# Side-chain swaps in a minibinder against a Desantisbacteria nuclease-domain protein

The target is the Phage-Barnase-EndoU-ColicinE5/D-RelE like nuclease 2 domain-containing protein from Candidatus Desantisbacteria.

Target sequence: MENHLDIVYSINGIPIRLTRERWFHIIENHDDLAGYYEDVLSTIEEPDIIIPGYGGTLIAIKGMGTKHYLGVIYKEYPFKKDGFVLSAYFTSKIDRRKAIWPVKS

Starting binder sequence: SRERRERARELRRRAEAKLEKHQRELAEEEDPEGRRAQELRDRIEYVRGIIEVIARAEQPNYPPRMSLELIGLGLQ

Here is the predicted structure of the unmutated complex.
């Protein structure tokens, strides 16, 4: 009953859902993300880069400091105008060569 | 490298356990056309993709460094 839902729009204009249940699962497995809920949402909305993930997912990445990046794994269904967050993590390493956004040419 | 293959095998066991968990949750889902079932199917597809990547990392002749750390972080 307390399953709150937030929606942010991706750079493709797709609504991406993050439920409270999903968020609690994420921080149970990534306790360093506690307190960064809004940063996860803003990373989807305003990433620095997007790279392809496994299984047709996307990873929005935002820099959080020197060698400190927030990655958010999400899925889009553009035809259904629907999407959701699968997971998130901090990392010190990213492969910018895989970026599919922003478009460089 | 033997250490890399051993870590890849450990990571695969974790991914397979997560896959089985999601498959059971999907089988128990009362509304197979609902959003929760859709999210479970997408998580299953994601984890299967990870398992395939890990399997390549277990091969001794497969080149380059795959970030097993990032794969582990993404297994949520």
């Amino acid at each position: 009953m307390e399953n709150h839902l937030d929606i942010v729009y991706s750079i493709n204009g797709i609504p991406i859902r993050l439920t409270r249940e999903r968020w609690f699962h994420i921080i149970e497995n990534h306790d360093d993300l506690a307190g960064y809920y809004e940063d996860v949402l803003s990373t989807i909305e305003e990433p620095d880069i997007i790279i392809p993930g496994y299984g047709g997912t996307l990873i929005a990445i935002k820099g959080m400091g020197t060698k400190h990046y927030l990655g958010v794994i999400y899925k889009e269904y553009p035809f259904k105008k629907d999407g959701f967050v699968l997971s998130a993590y901090f990392t010190s390493k990213i492969d910018r060569r895989k970026a599919i956004w922003p478009v460089k040419s | 490298s033997r250490e890399r293959r051993e870590r890849a095998r450990e990571l695969r066991r974790r991914a397979e356990a997560k896959l089985e968990k999601h498959q059971r949750e999907l089988a128990e889902e009362e509304d197979p056309e609902g959003r929760r079932a859709q999210e479970l199917r997408d998580r299953i597809e994601y984890v299967r993709g990870i398992i395939e990547v890990i399997a390549r990392a277990e091969q001794p002749n497969y080149p380059p460094r795959m970030s097993l750390e990032l794969i582990g972080l993404g297994l949520q």

All structures and changes in binding described here are computed predictions, not measurements.

## D42W

With D42W, the design is a far poorer predicted binder than its parent, the starting sequence. Binder Asp42, in helix 2, forms a salt bridge with target Lys75 and a hydrogen bond to target Tyr77. Tryptophan brings bulk and removes the charge, but the variant cannot be placed reliably, so the cause is uncertain.

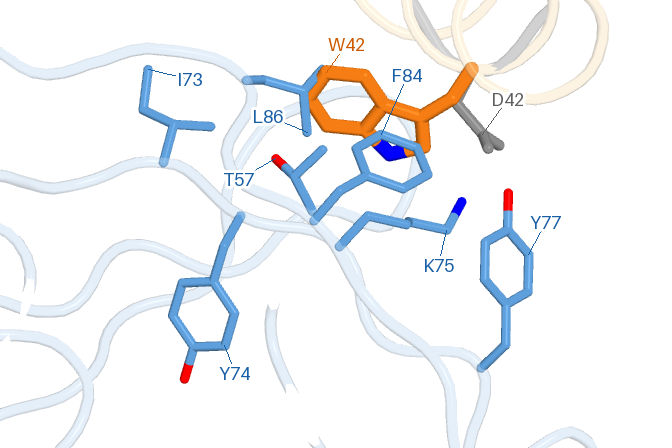
D42W laid onto the parent's pose near target Lys75, Tyr77 and Phe84, with the old side chain gray, the new orange and target residues blue. Throughout, dashed lines are the polar contacts of just the one model drawn; some don't hold up in repeat predictions, and the text doesn't count them.

## V53D and G74M

Combining V53D and G74M improves the modelled interface greatly. Binder Asp53 keeps valine's contact with target Tyr54 and adds a hydrogen bond to it. In helix 3, where glycine only grazes the target, Met74 reaches target Tyr54, Ile59, Ile73 and Tyr89, plausibly filling a hydrophobic gap. Neither swap can be credited alone, and both pass into the new parent.

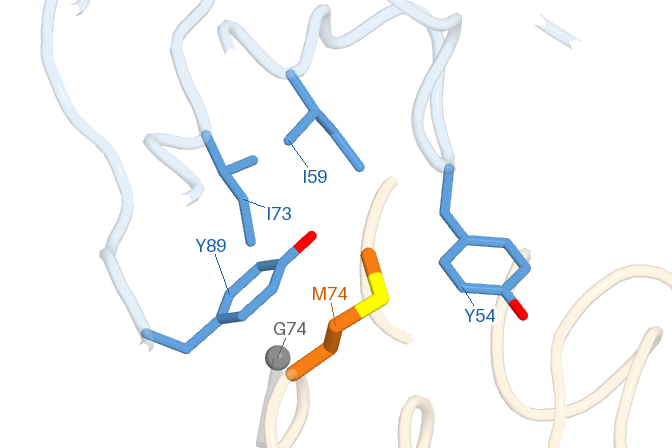
G74M with target Tyr54, Ile59, Ile73 and Tyr89.

## R65K

R65K leaves predicted binding about the same. This binder loop residue hydrogen-bonds to target Lys98 through its backbone, which lysine supplies equally well. The parent keeps arginine.

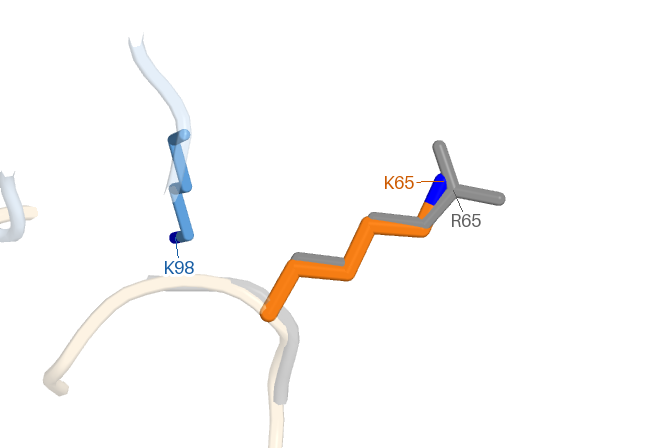
R65K beside target Lys98.

## Y46L and L73Y

The design carrying Y46L and L73Y underperforms badly in silico. Binder Tyr46 lies against target Tyr54, Ile73 and Leu86, whereas leucine reaches only Tyr54. Binder Tyr73 keeps the contact with target Tyr89 and adds His30. Losing the broad ring at position 46 is a plausible cause, though the swaps are not separated.

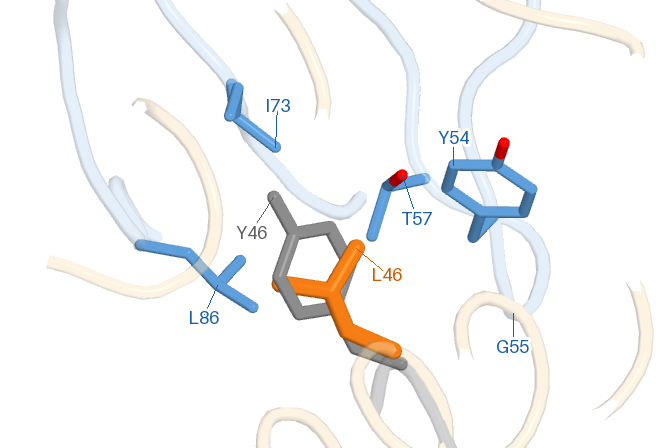
Y46L with target Tyr54, Ile73 and Leu86.

## D53Y

D53Y is predicted to bind much more weakly. The new tyrosine still touches target Tyr54 but makes no hydrogen bond to it, and binder Arg65 and Leu73 lose hold of target Lys98 and Tyr89, respectively. An aromatic ring appears to be no substitute for the carboxylate.

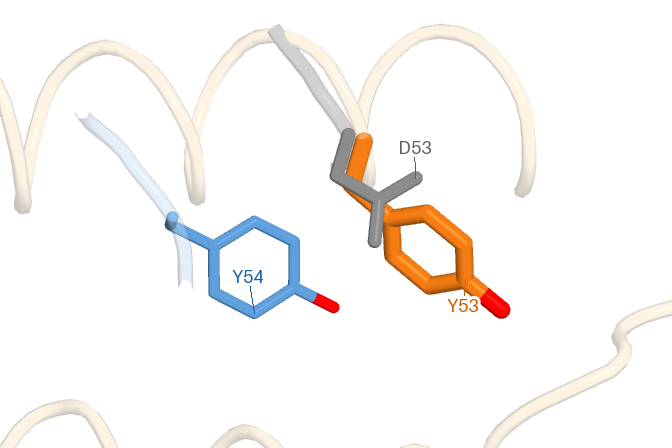
D53Y beside target Tyr54.

## L73P and M74Q

With L73P and M74Q, the modelled interface deteriorates. Both new residues touch target Tyr89, but the polar glutamine gives up methionine's contacts with target Tyr54, Ile59 and Ile73. Proline may also strain binder helix 3, so either swap could be responsible.

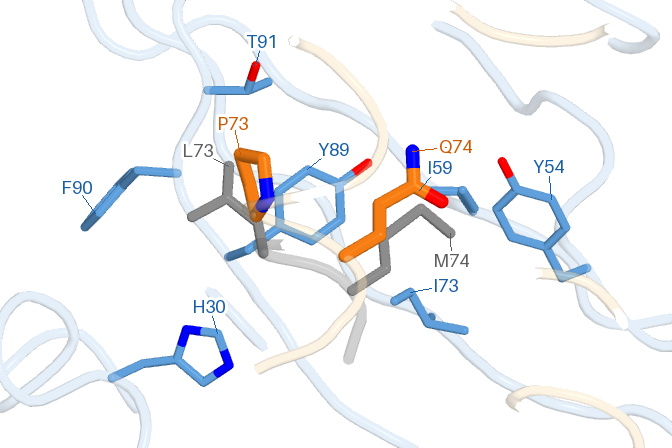
L73P and M74Q with target Tyr54, Ile59, Ile73 and Tyr89.

## L73Y and M74W

Pairing L73Y with M74W makes the design far less likely to bind, by the model. Binder Tyr73 gains contact with target His30 and a hydrogen bond to Asp32. Binder Trp74 meets target Ile73 and Ser87 but misses Tyr54, Ile59 and Tyr89. The rigid indole may fit poorly where methionine can bend, although the tyrosine could share the blame.

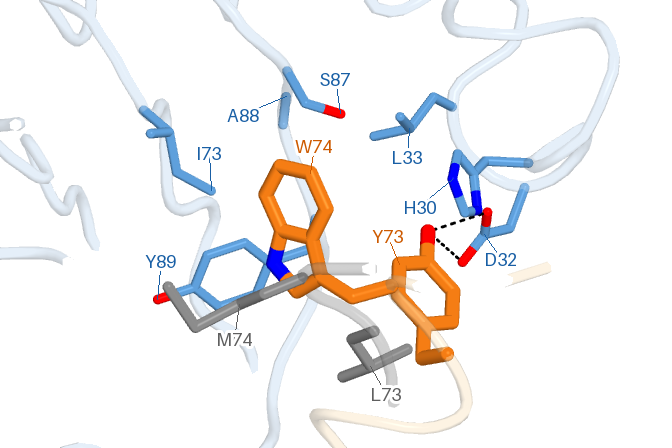
L73Y and M74W with target His30, Asp32, Ile73, Ser87 and Tyr89.

## Y46F and L73M

Y46F with L73M performs much like the parent in silico. Binder Phe46 retains the contacts with target Tyr54, Ile73 and Leu86, suggesting that the ring matters more than the hydroxyl. Binder Met73 stays against target Tyr89, and its backbone hydrogen-bonds to His30. Neither swap is kept.

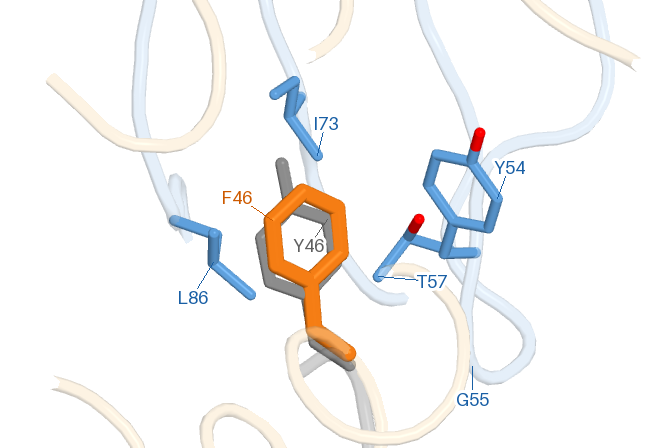
Y46F with target Tyr54, Ile73 and Leu86.

## Q76R

Predicted binding is essentially unchanged by Q76R. At the binder's C-terminus, arginine touches target Asn29 as well as the His30 that glutamine meets, while binder Glu45 loses its salt bridge to target Lys75. The extra reach brings no net benefit, and Gln76 stays.

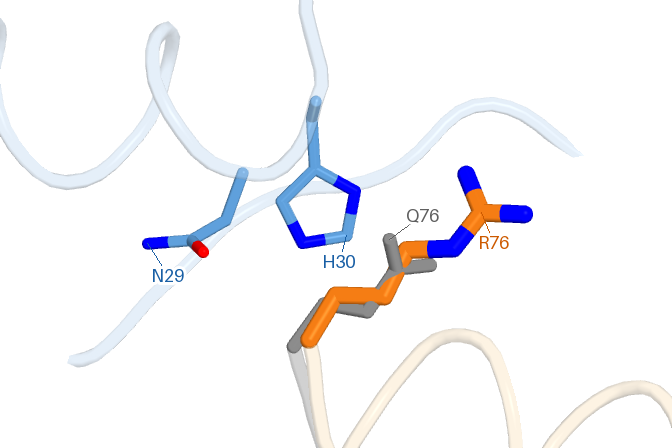
Q76R beside target Asn29 and His30.

## L73N

L73N gives a poorer predicted binder. Asparagine's backbone hydrogen-bonds to target His30, but leucine's contact with target Tyr89 disappears, and binder Gln76 parts from His30. The short polar side chain probably leaves the Tyr89 ring less well covered.

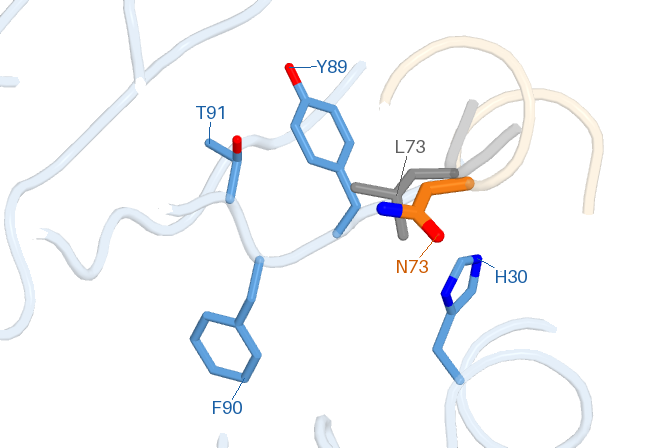
L73N with target His30 and Tyr89.

## E39Q and L73K

The modelled interface holds level under E39Q and L73K. Binder Gln39 rests on target Phe84 just as glutamate does. Binder Lys73, like asparagine, loses target Tyr89 and bonds to His30 through its own backbone, but it also hydrogen-bonds to the backbone of target Phe90, which may compensate. The parent is retained.

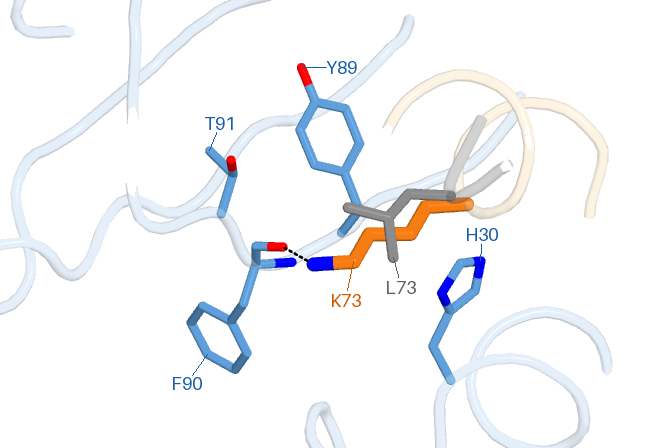
L73K with target His30, Tyr89 and Phe90.

## E39W and R43W

Together, E39W and R43W underperform in silico. Binder Trp39 keeps target Phe84 and adds contact with Arg22 and a hydrogen bond to the Val85 backbone. Binder Trp43 removes a like-charge pairing with target Arg22 and still touches Leu86, but lacks arginine's hydrogen bond to the Leu86 backbone. That loss, or the combined bulk, may outweigh the gains.

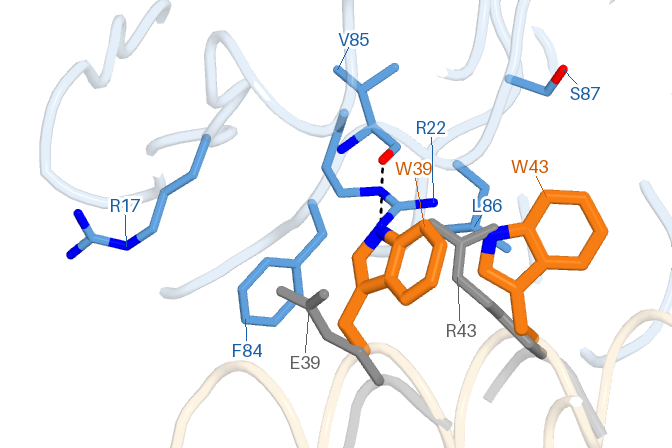
E39W and R43W with target Arg22, Phe84, Val85 and Leu86.

## R65H

By the model, R65H is about as likely to bind as the parent. The backbone hydrogen bond to target Lys98 survives again, as expected of a contact that needs no particular side chain. The swap is not carried forward.

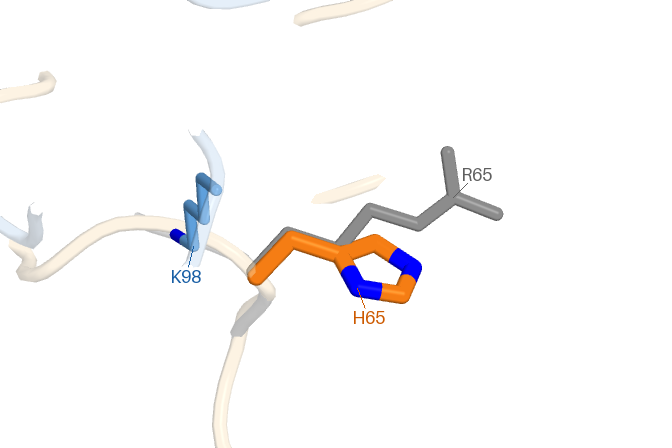
R65H beside target Lys98.

## D53T

The modelled interface deteriorates sharply with D53T. Threonine touches target Tyr54 without aspartate's hydrogen bond, and binder Glu45, Arg65 and Leu73 lose their respective links to target Lys75, Lys98 and Tyr89. A neutral, branched residue here seems to disturb the wider fit.

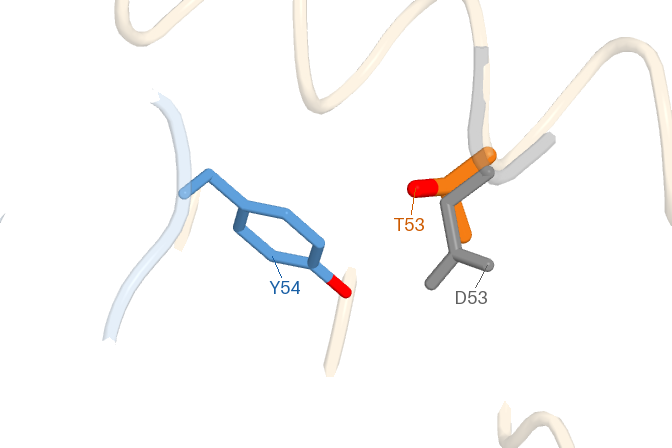
D53T beside target Tyr54.

## D42F

D42F is predicted to bind more weakly. Phenylalanine spreads over target Thr57, Lys75, Phe84 and Leu86 but cannot make aspartate's hydrogen bond to Tyr77. Binder Glu39 also loses target Phe84, and binder Glu45 loses target Gly55 and Lys75. Added hydrophobic surface apparently does not repay the interactions displaced.

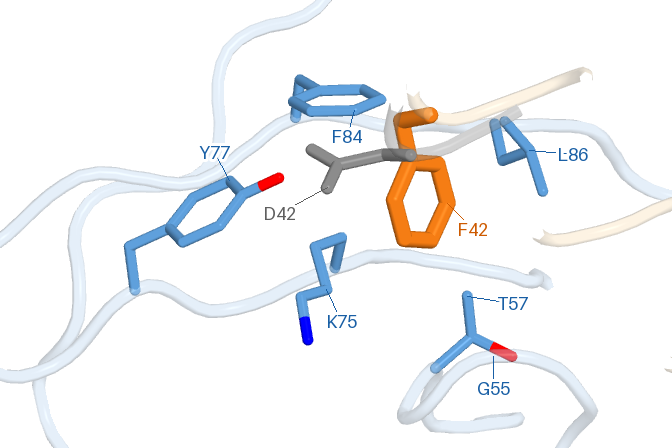
D42F with target Thr57, Lys75, Tyr77, Phe84 and Leu86.

## D53S

D53S yields a far poorer predicted binder. Serine preserves both the contact and the hydrogen bond with target Tyr54, so the contacts do not explain the drop. Aspartate's charge or geometry may matter beyond the mere presence of a bond.

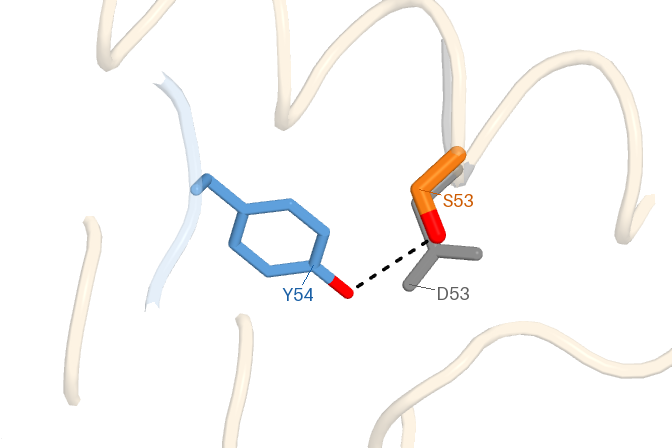
D53S beside target Tyr54.

## M66F

M66F is predicted to bind more tightly. In the binder's loop, Met66 touches only target Tyr54, while phenylalanine also reaches Ile51 and Lys98. Neighbouring binder Arg65 gains a hydrogen bond to the backbone of target Gly53. The flat ring probably seats the loop better, even though binder Glu45 loses target Gly55 and Lys75. This design becomes the parent.

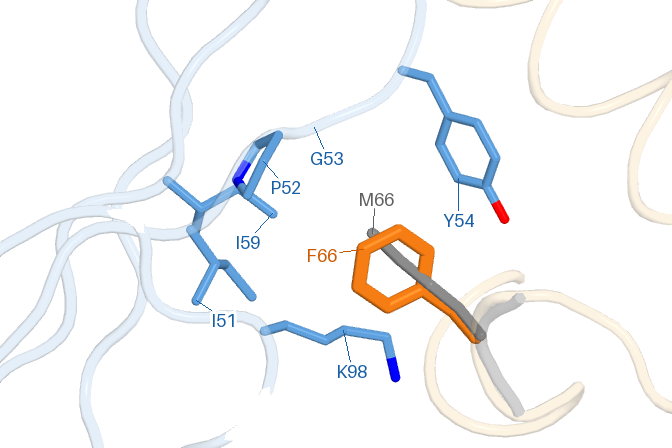
M66F with target Ile51, Gly53, Tyr54 and Lys98.

## M74I

M74I underperforms the new parent by a wide margin in silico. Methionine spans target Tyr54, Ile73 and Tyr89, but isoleucine meets only Ile73, and binder Phe66 and Leu73 lose target Lys98 and Tyr89, respectively. Both side chains are hydrophobic, which points to length and shape as the difference.

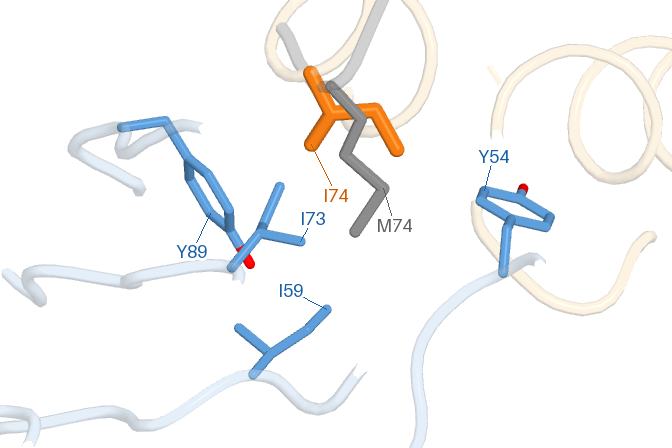
M74I with target Tyr54, Ile59, Ile73 and Tyr89.

## D53T in the Phe66 parent

In this parent, D53T makes binding far less likely, by the model. The hydrogen bond to target Tyr54 is again lost, along with binder Arg65's bond to the target Gly53 backbone. Salt bridges gained from binder Glu39 to target Arg17 and from binder Glu45 to target Lys75 evidently do not compensate.

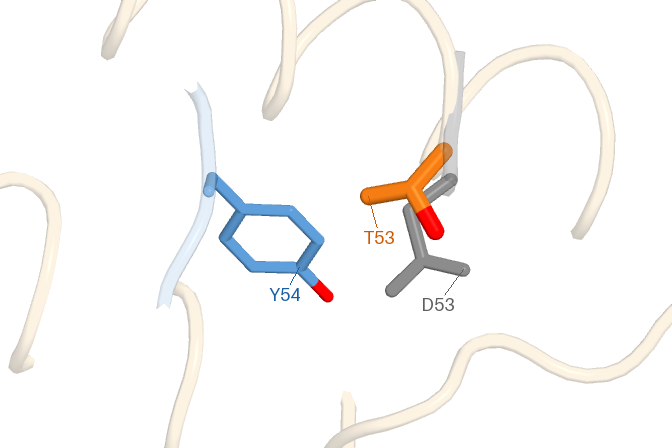
D53T next to target Tyr54.

## The resulting design: V53D, M66F and G74M

The best design overall carries V53D, M66F and G74M. It is a far better predicted binder than the start, and its interface is modelled with confidence.

Final binder sequence: SRERRERARELRRRAEAKLEKHQRELAEEEDPEGRRAQELRDRIEYVRGIIEDIARAEQPNYPPRFSLELIGLMLQ

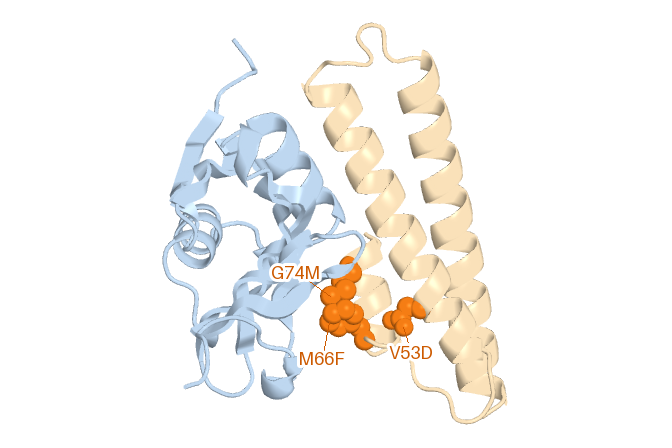
The whole final complex, with the target pale blue, the binder pale orange and the side chains changed from the start as orange spheres.

## What the target wants from a binder

The predictions favor a binder that surrounds target Tyr54 and covers the nearby hydrophobic surface of Ile51, Ile73, Leu86 and Tyr89. On the binder, that means a long, flexible methionine at 74, phenylalanine at 66 and probably an aromatic ring at 46. Position 53 calls for aspartate, as tyrosine, threonine and even a hydrogen-bonding serine fall far short. The predictions also favor keeping binder Asp42, bonded to target Tyr77, and less certainly binder Arg43, bonded to the target Leu86 backbone.

Binder positions 65 and 76 tolerate the swaps tried, and position 73 accepts methionine or lysine in the pairs tested, though not asparagine. The salt bridge from binder Glu45 to target Lys75 appears dispensable. The models disfavor large aromatics at binder position 42 and isoleucine at 74. On the weaker evidence of paired swaps, they also disfavor leucine at 46, proline or tyrosine at 73, glutamine or tryptophan at 74, and tryptophans at 39 and 43 together.